# Tuning a minibinder against a cupin protein

The target is a mannose-6-phosphate isomerase-like protein (cupin superfamily) from Streptomycetaceae.

Target sequence: MQKFTIGDSKLESEYGIGIGRWDRYPGTGNLPFDAMWCQVPADSQSTPDSHPEVELAIVLGGEATFTVDGVDTAAPVGTAMLLSPGERHVITANGGPVSILSIYWLPGTGRVSDDA

Starting binder sequence: GPEQRRRVERLVRILAALYNSEDPEEQRRLAREFGREFAEIKGNPEAIEQFVEFLMNDVEAFLAQ

In silico complex, binder last:
């Protein structure tokens, strides 16, 4: 059994915040999804990002604000935020640091779809 | 306990449905359902830790069922 926590994981600076991508850790290369730890330092925010992946961002600690296409949504601990493909987003830590588990994937990776 | 394990399993099933969905309306409905279920554990650090550990260590076996 492997213990795997954000506190025991190596994080690198991406988007102005700490990012730990799970596929870079031992024993995580065969998961059905992509995942990352996100650590937003106290009183700071990520740089804007937009990507083709669907992302489910789960707030594990702290009080976050998600700014999505210019609209702010409060995201305290326990909030799950769905980011649709191409939505431009910024994550802000309100006061204390924010810890997030993001799970993300390209639309259609689990099934084949017809062109419509 | 067993109730906490069942909730973790339900959260994982919703996530799997989100992963397999290509319909934006369905994805939004499933994300709301996930959020409601996750809110039931948001004040319980042990339950959150169990969910994360389940994703890392047990999800392959669970999804293969």
């Amino acid at each position: 059994m492997q213990k795997f926590t954000i506190g025991d994981s190596k994080l690198e600076s991406e988007y102005g915040i700490g990012i730990g991508r799970w596929d870079r850790y031992p024993g995580t290369g065969n998961l059905p999804f992509d995942a990352m730890w996100c650590q937003v330092p106290a009183d700071s925010q990520s740089t804007p990002d937009s990507h083709p992946e669907v992302e489910l961002a789960i707030v594990l600690g702290g009080e976050a604000t998600f700014t999505v296409d210019g609209v702010d949504t409060a995201a305290p601990v326990g909030t799950a935020m769905l980011l649709s493909p191409g939505e431009r987003h910024v994550i802000t830590a309100n006061g204390g640091p924010v810890s997030i588990l993001s799970i993300y994937w390209l639309p259609g990776t689990g099934r084949v779809s017809d062109d419509a | 306990g067993p109730e906490q394990r069942r909730r973790v399993e339900r959260l994982v099933r919703i996530l799997a449905a989100l992963y397999n969905s290509e319909d934006p309306e369905e994805q939004r409905r499933l994300a709301r359902e996930f959020g409601r279920e996750f809110a039931e554990i948001k004040g319980n650090p042990e339950a959150i830790e169990q969910f994360v550990e389940f994703l890392m260590n047990d999800v392959e076996a669970f999804l293969a069922q």

Every structure and binding outcome here comes from computer prediction, not from measurement.

1. Does the binder's R28I variant show enhanced predicted affinity over the starting design? Result: No, diminished. This substitution trades a positive charge in helix 2 for a branched hydrocarbon. Neither version can be placed reliably on the target, so contacts cannot explain the drop.

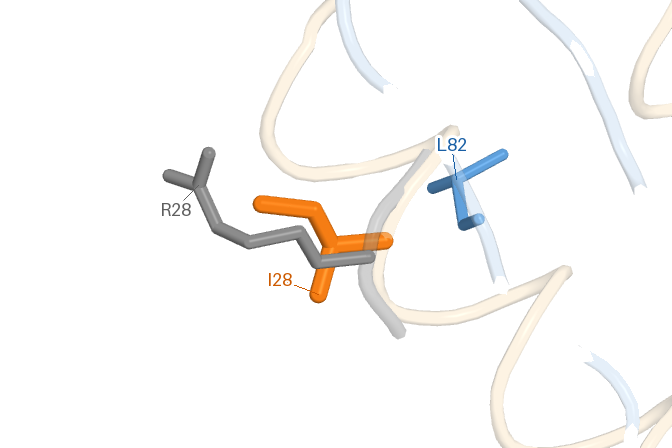
R28I near target L82, with the old side chain gray, the new one orange and target residues blue. Throughout, dashed lines are the polar contacts of just the one model drawn; the text counts only contacts that most of the models share.

2. Does V59I reduce predicted binding? Result: No, it increases it. The binder now settles into a credible pose, with I59 in helix 3 against target P32 and F33. Isoleucine's extra carbon plausibly helps it reach these nonpolar rings. This candidate becomes the baseline.

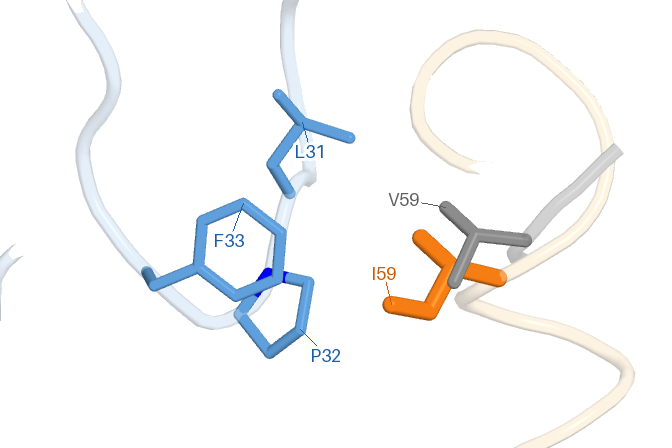
V59I with target L31, P32 and F33.

3. Are L15Y, L18Y, I48V and E60P together predicted to be gain-of-affinity substitutions? Result: No, they reduce affinity sharply. In the baseline, helix 1 sets L15 against target I103 and L18 against target L56, L82 and W105, while I48 and E60 only graze the surface. The candidate has no reliable pose. Tyrosines may crowd the hydrophobic patch, or proline may disturb helix 3.

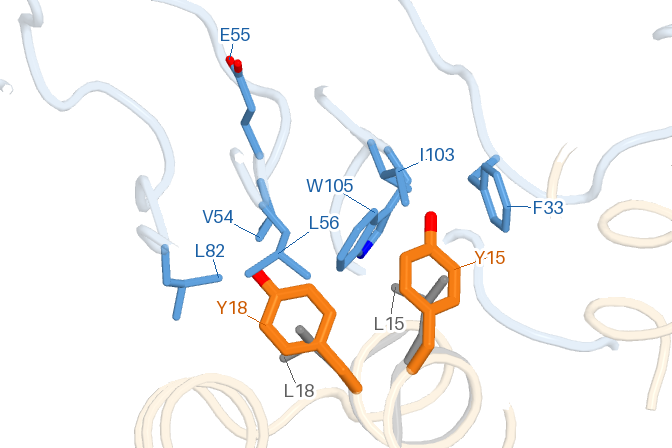
L15Y and L18Y overlaid on the earlier pose, with target residues including L56, L82, I103 and W105.

4. Do Y19H, E22Q, G35T and E53R render the binder less effective in the model? Result: Yes, less effective. Y19 had hydrogen-bonded to the backbone of target P32 and rested against that residue, F33, W105 and T109. The shorter histidine may not span this site. However, the pose becomes uncertain, and E22 (by target G108), G35 (near target G78 and A80) and E53 (by target M1 and K3) change too.

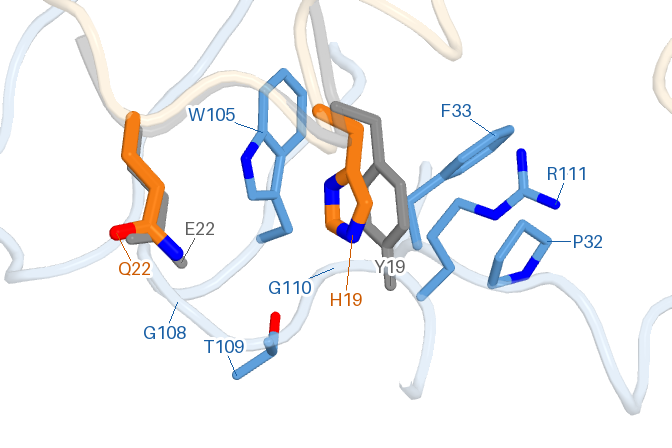
Y19H and E22Q overlaid on the earlier pose, with target residues including P32, F33, W105 and G108.

5. Would the binder be expected to bind better or worse after E37R? Result: Worse, apparently. E37 in helix 2 has no lasting contact with the target, yet reversing its charge leaves the placement in doubt. The contacts offer no explanation.

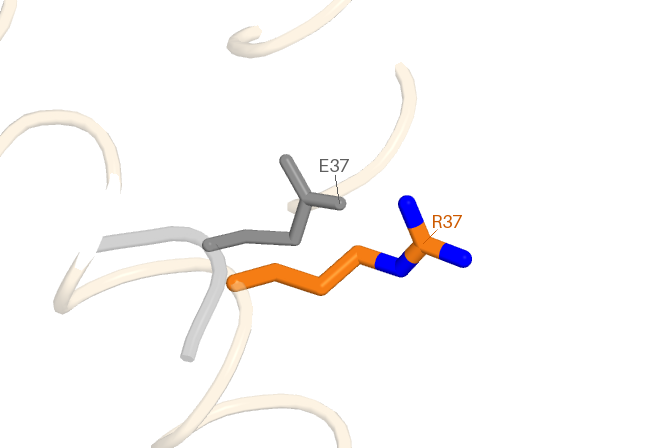
E37R, with no target residue close enough to draw.

6. Does the Y19H, E49M, L55Q, L63Y variant show enhanced predicted affinity? Result: No, greatly diminished. No dependable pose remains. Besides replacing Y19, the candidate removes the charge behind E49's salt bridge to target K3, puts a polar amide where L55 met target W22 and F33, and enlarges the residue beside target P32. Any of these could contribute.

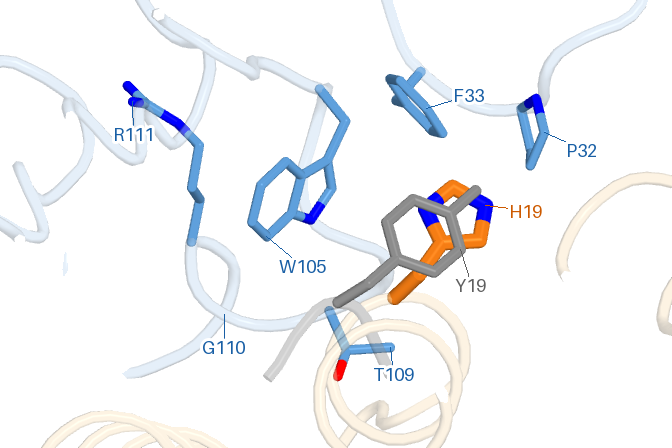
Y19H with target residues including P32, F33 and W105.

7. Do Q4M and Q27I reduce predicted binding? Result: Yes, they reduce it. Q4 in helix 1 makes no consistent contact, and Q27 in helix 2 only brushes target L82. With both made hydrophobic, the pose is unresolved, for reasons these sparse contacts don't reveal.

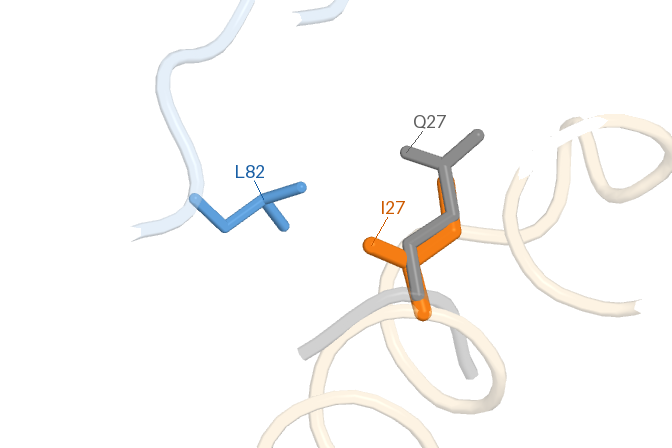
Q27I overlaid on the earlier pose, near target L82.

8. Are K42V and M56L predicted to be gain-of-affinity substitutions? Result: Yes, affinity improves greatly. In the loop after helix 2, V42 keeps lysine's contact with target G78 and adds V77. In helix 3, L56 keeps methionine's contacts with target F4, W22 and T28 and adds L31. Branched nonpolar side chains seem to suit both spots, though their shares cannot be separated. Despite losing contacts with target M1, W37 and I58 elsewhere, this is the new baseline.

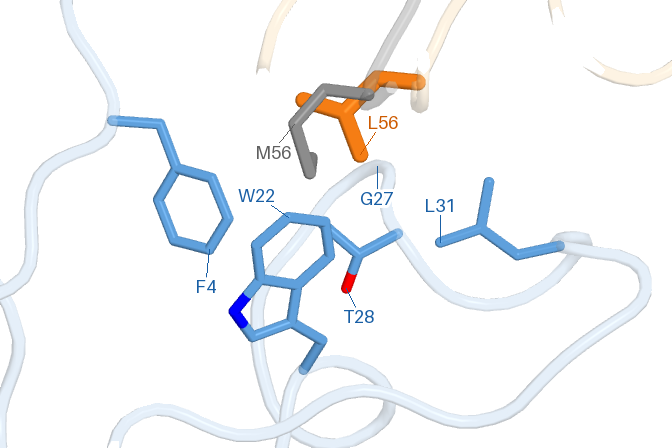
M56L with target F4, W22, G27, T28 and L31.

9. Do F38N, A39Q, E49D and F51Y render the binder less effective in the model? Result: Yes, far less effective. F38 in helix 2 had covered target I58, L60 and G78, a greasy surface that a small, polar asparagine probably fits poorly. The other substitutions shorten the residue beside target K3 and alter two marginal contacts. With no trustworthy pose, the cause stays open.

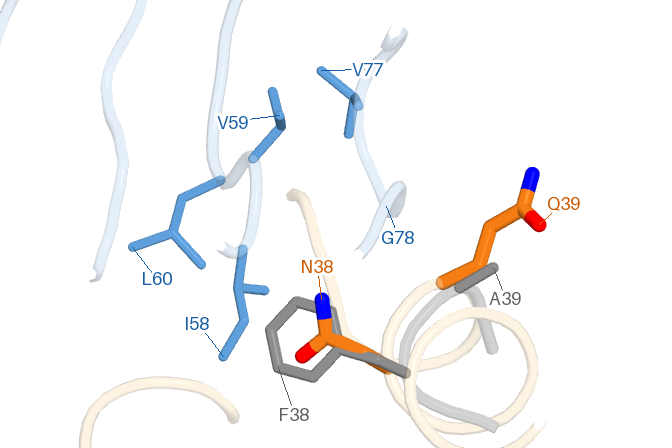
F38N and A39Q with target residues including I58, L60 and G78.

10. Would the binder be expected to bind better or worse after E46D? Result: Much worse. Neither acid holds a steady contact from this position in helix 3. Elsewhere, L56 loses target T28, while E53 and E60 pick up target M1 and N30. The helix may shift, but that hardly explains so large a drop.

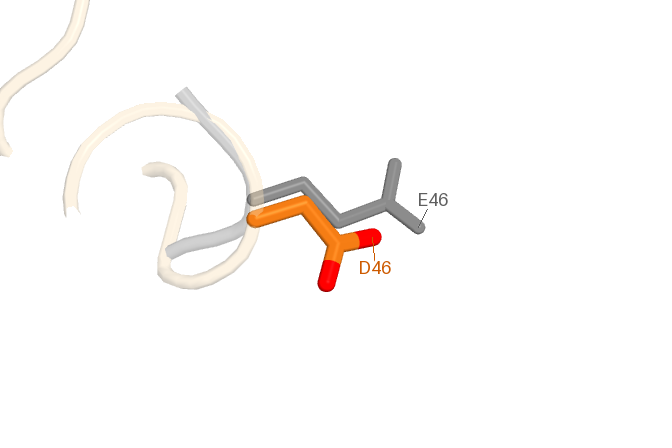
E46D, with no target residue within drawing range.

11. Does the Q4T, V52L, L56M, L63A variant show enhanced predicted affinity? Result: No, much diminished. Position 52 exchanges target F4 and W22 for W37, M56 lacks leucine's contacts with target T28 and L31, and the short A63 no longer reaches target P32. Position 4 stays off the interface. Thinner packing along helix 3 is a likely cause.

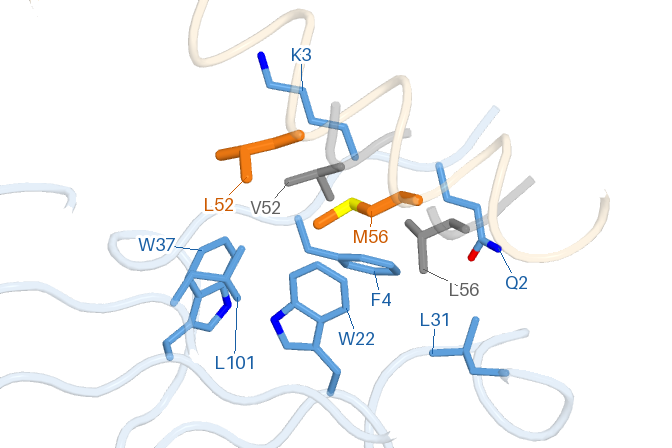
V52L and L56M with target residues including F4, W22, L31 and W37.

12. Does E53R reduce predicted binding? Result: Yes, severely. Neither side chain engages the target steadily, but L56 loses target L31 and I59 loses target P32. The charge reversal may act indirectly, by unsettling how helix 3 sits.

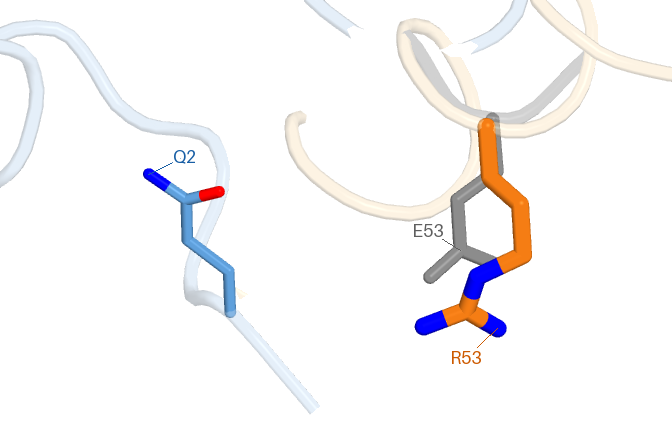
E53R near target Q2.

13. Are F38Y and V52R predicted to be gain-of-affinity substitutions? Result: No, affinity falls steeply. The model cannot settle on a pose. Tyrosine adds a hydroxyl where F38 met target I58, L60 and G78, and arginine brings a long, charged chain where V52 met target F4 and W22. Either could be costly to bury.

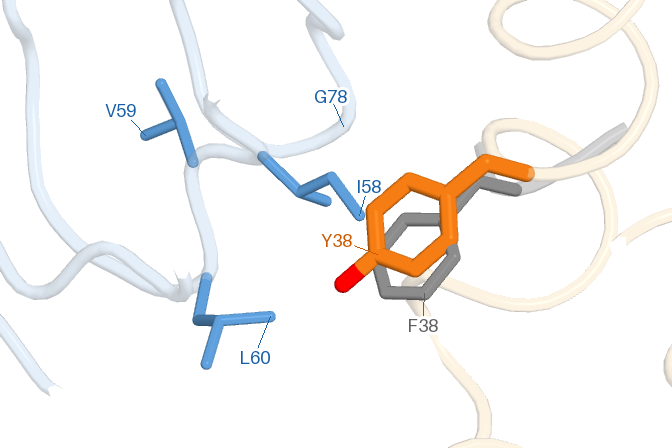
F38Y with target I58, V59, L60 and G78.

14. Do G35A and L56M render the binder less effective in the model? Result: Yes, far less effective. Alanine adds a methyl group where G35 skimmed target G78 and A80, and flexible methionine replaces the leucine nestled among target F4, W22, T28 and L31. The pose becomes unreliable. Both returns to methionine have fared badly, though neither came alone.

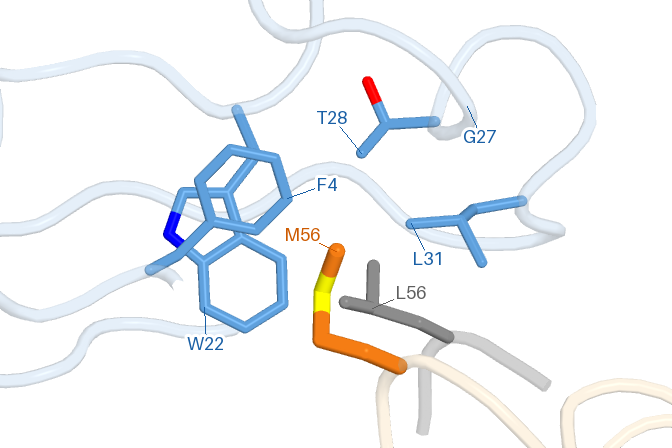
L56M with target F4, W22, G27, T28 and L31.

15. Would the binder be expected to bind better or worse after V8I, E46D, E49S and A61P? Result: Much better. Where E49 leaned on target K3, the smaller S49 touches target F4 and hydrogen-bonds to its backbone, and D46 forms a salt bridge with K3. E46D hurt on its own, so shrinking position 49 may be what lets this pair form. I8 and P61 stay off the interface. Binder V52, E53 and L56 gain target W37, F4 and Y25 respectively, while Y19 loses its hydrogen bond and target F33, and F38 loses target G78. All four substitutions enter the baseline.

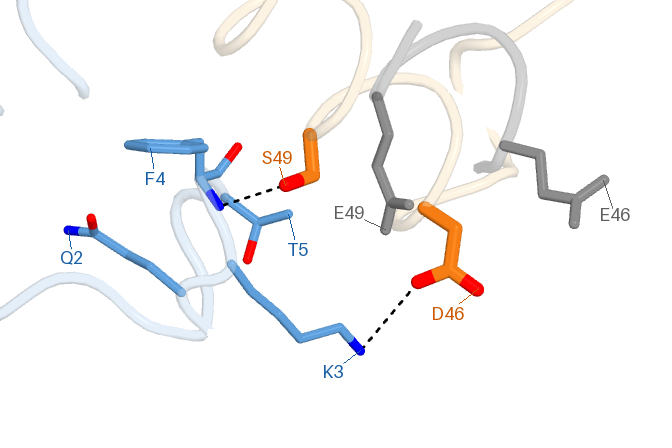
E46D and E49S with target Q2, K3, F4 and T5.

16. Does the A39Q, D46A, V52D, I59V variant show enhanced predicted affinity? Result: No, strongly diminished. No convincing pose survives. The candidate removes the acid paired with target K3, puts a charge among target F4, W22, Y25 and W37, shortens the residue against target F33, and enlarges one near target G78. Burying aspartate looks especially costly, but it is not tested alone.

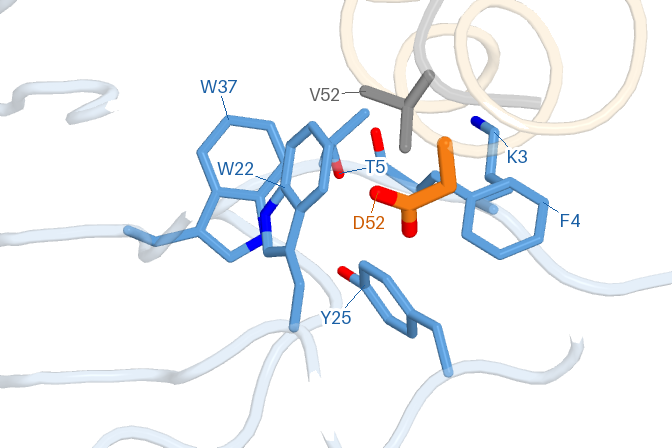
V52D overlaid on the earlier pose, with target residues including F4, W22, Y25 and W37.

17. Does F38W reduce predicted binding? Result: Yes, substantially. Tryptophan keeps target I58 and L60 and adds G78, while Y19 regains its hydrogen bond and L56 meets target W22. But S49 and E53 both lose target F4, including the serine's hydrogen bond. The larger ring may nudge helix 3 away from that strand of contacts.

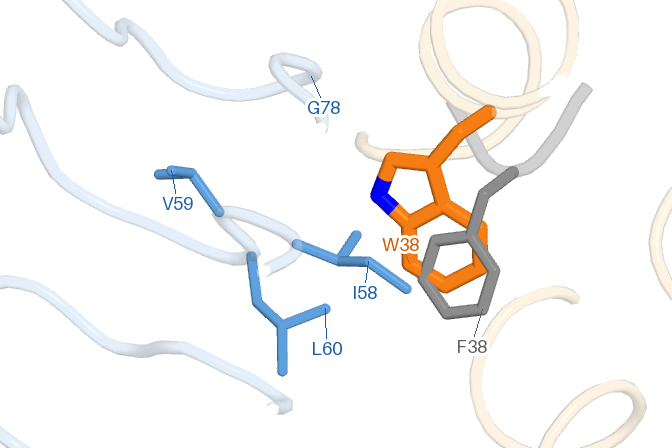
F38W with target I58, V59, L60 and G78.

The best design overall is candidate 15, predicted to bind far better than the start and with a confidently modelled interface. It carries V8I, K42V, E46D, E49S, M56L, V59I and A61P.

Final binder sequence: GPEQRRRIERLVRILAALYNSEDPEEQRRLAREFGREFAEIVGNPDAISQFVEFLLNDIEPFLAQ

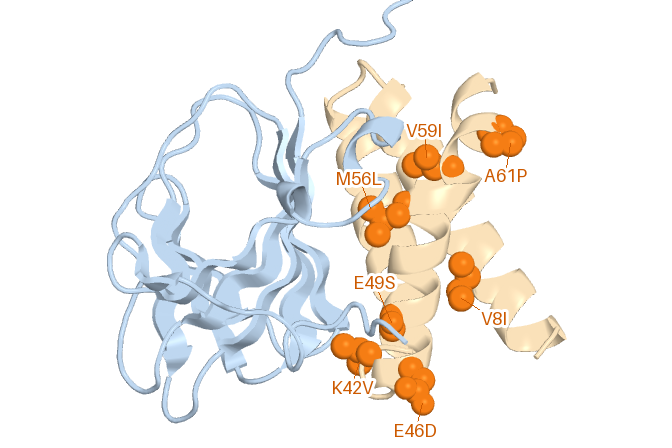
The final complex, with the target pale blue, the binder pale orange and side chains that differ from the start as orange spheres.

For this target, the predictions favor a broad hydrophobic face with polar contacts at its edge. Helix 3 carries much of it: a compact valine at 52 among target F4, W22, Y25 and W37, leucine at 55 against target W22 and F33, leucine at 56 by target F4, Y25, T28 and L31, isoleucine at 59 on target F33, and leucine at 63 on target P32. Binder L15, L18 and Y19 cover the patch around target I103, L82 and W105, while F34, F38 and V42 cover target L56, I58, L60 and V77. At the edge, the models favor aspartate at 46 for target K3, together with a small serine at 49 for the backbone of target F4.

The predictions argue against tryptophan at 38, D46 while E49 remains, and arginine at 37 or 53, even though those positions lacked steady contacts when tested. Charges at 52, methionine at 56 and polar replacements on the hydrophobic face also look unfavorable, though that evidence comes from combined substitutions.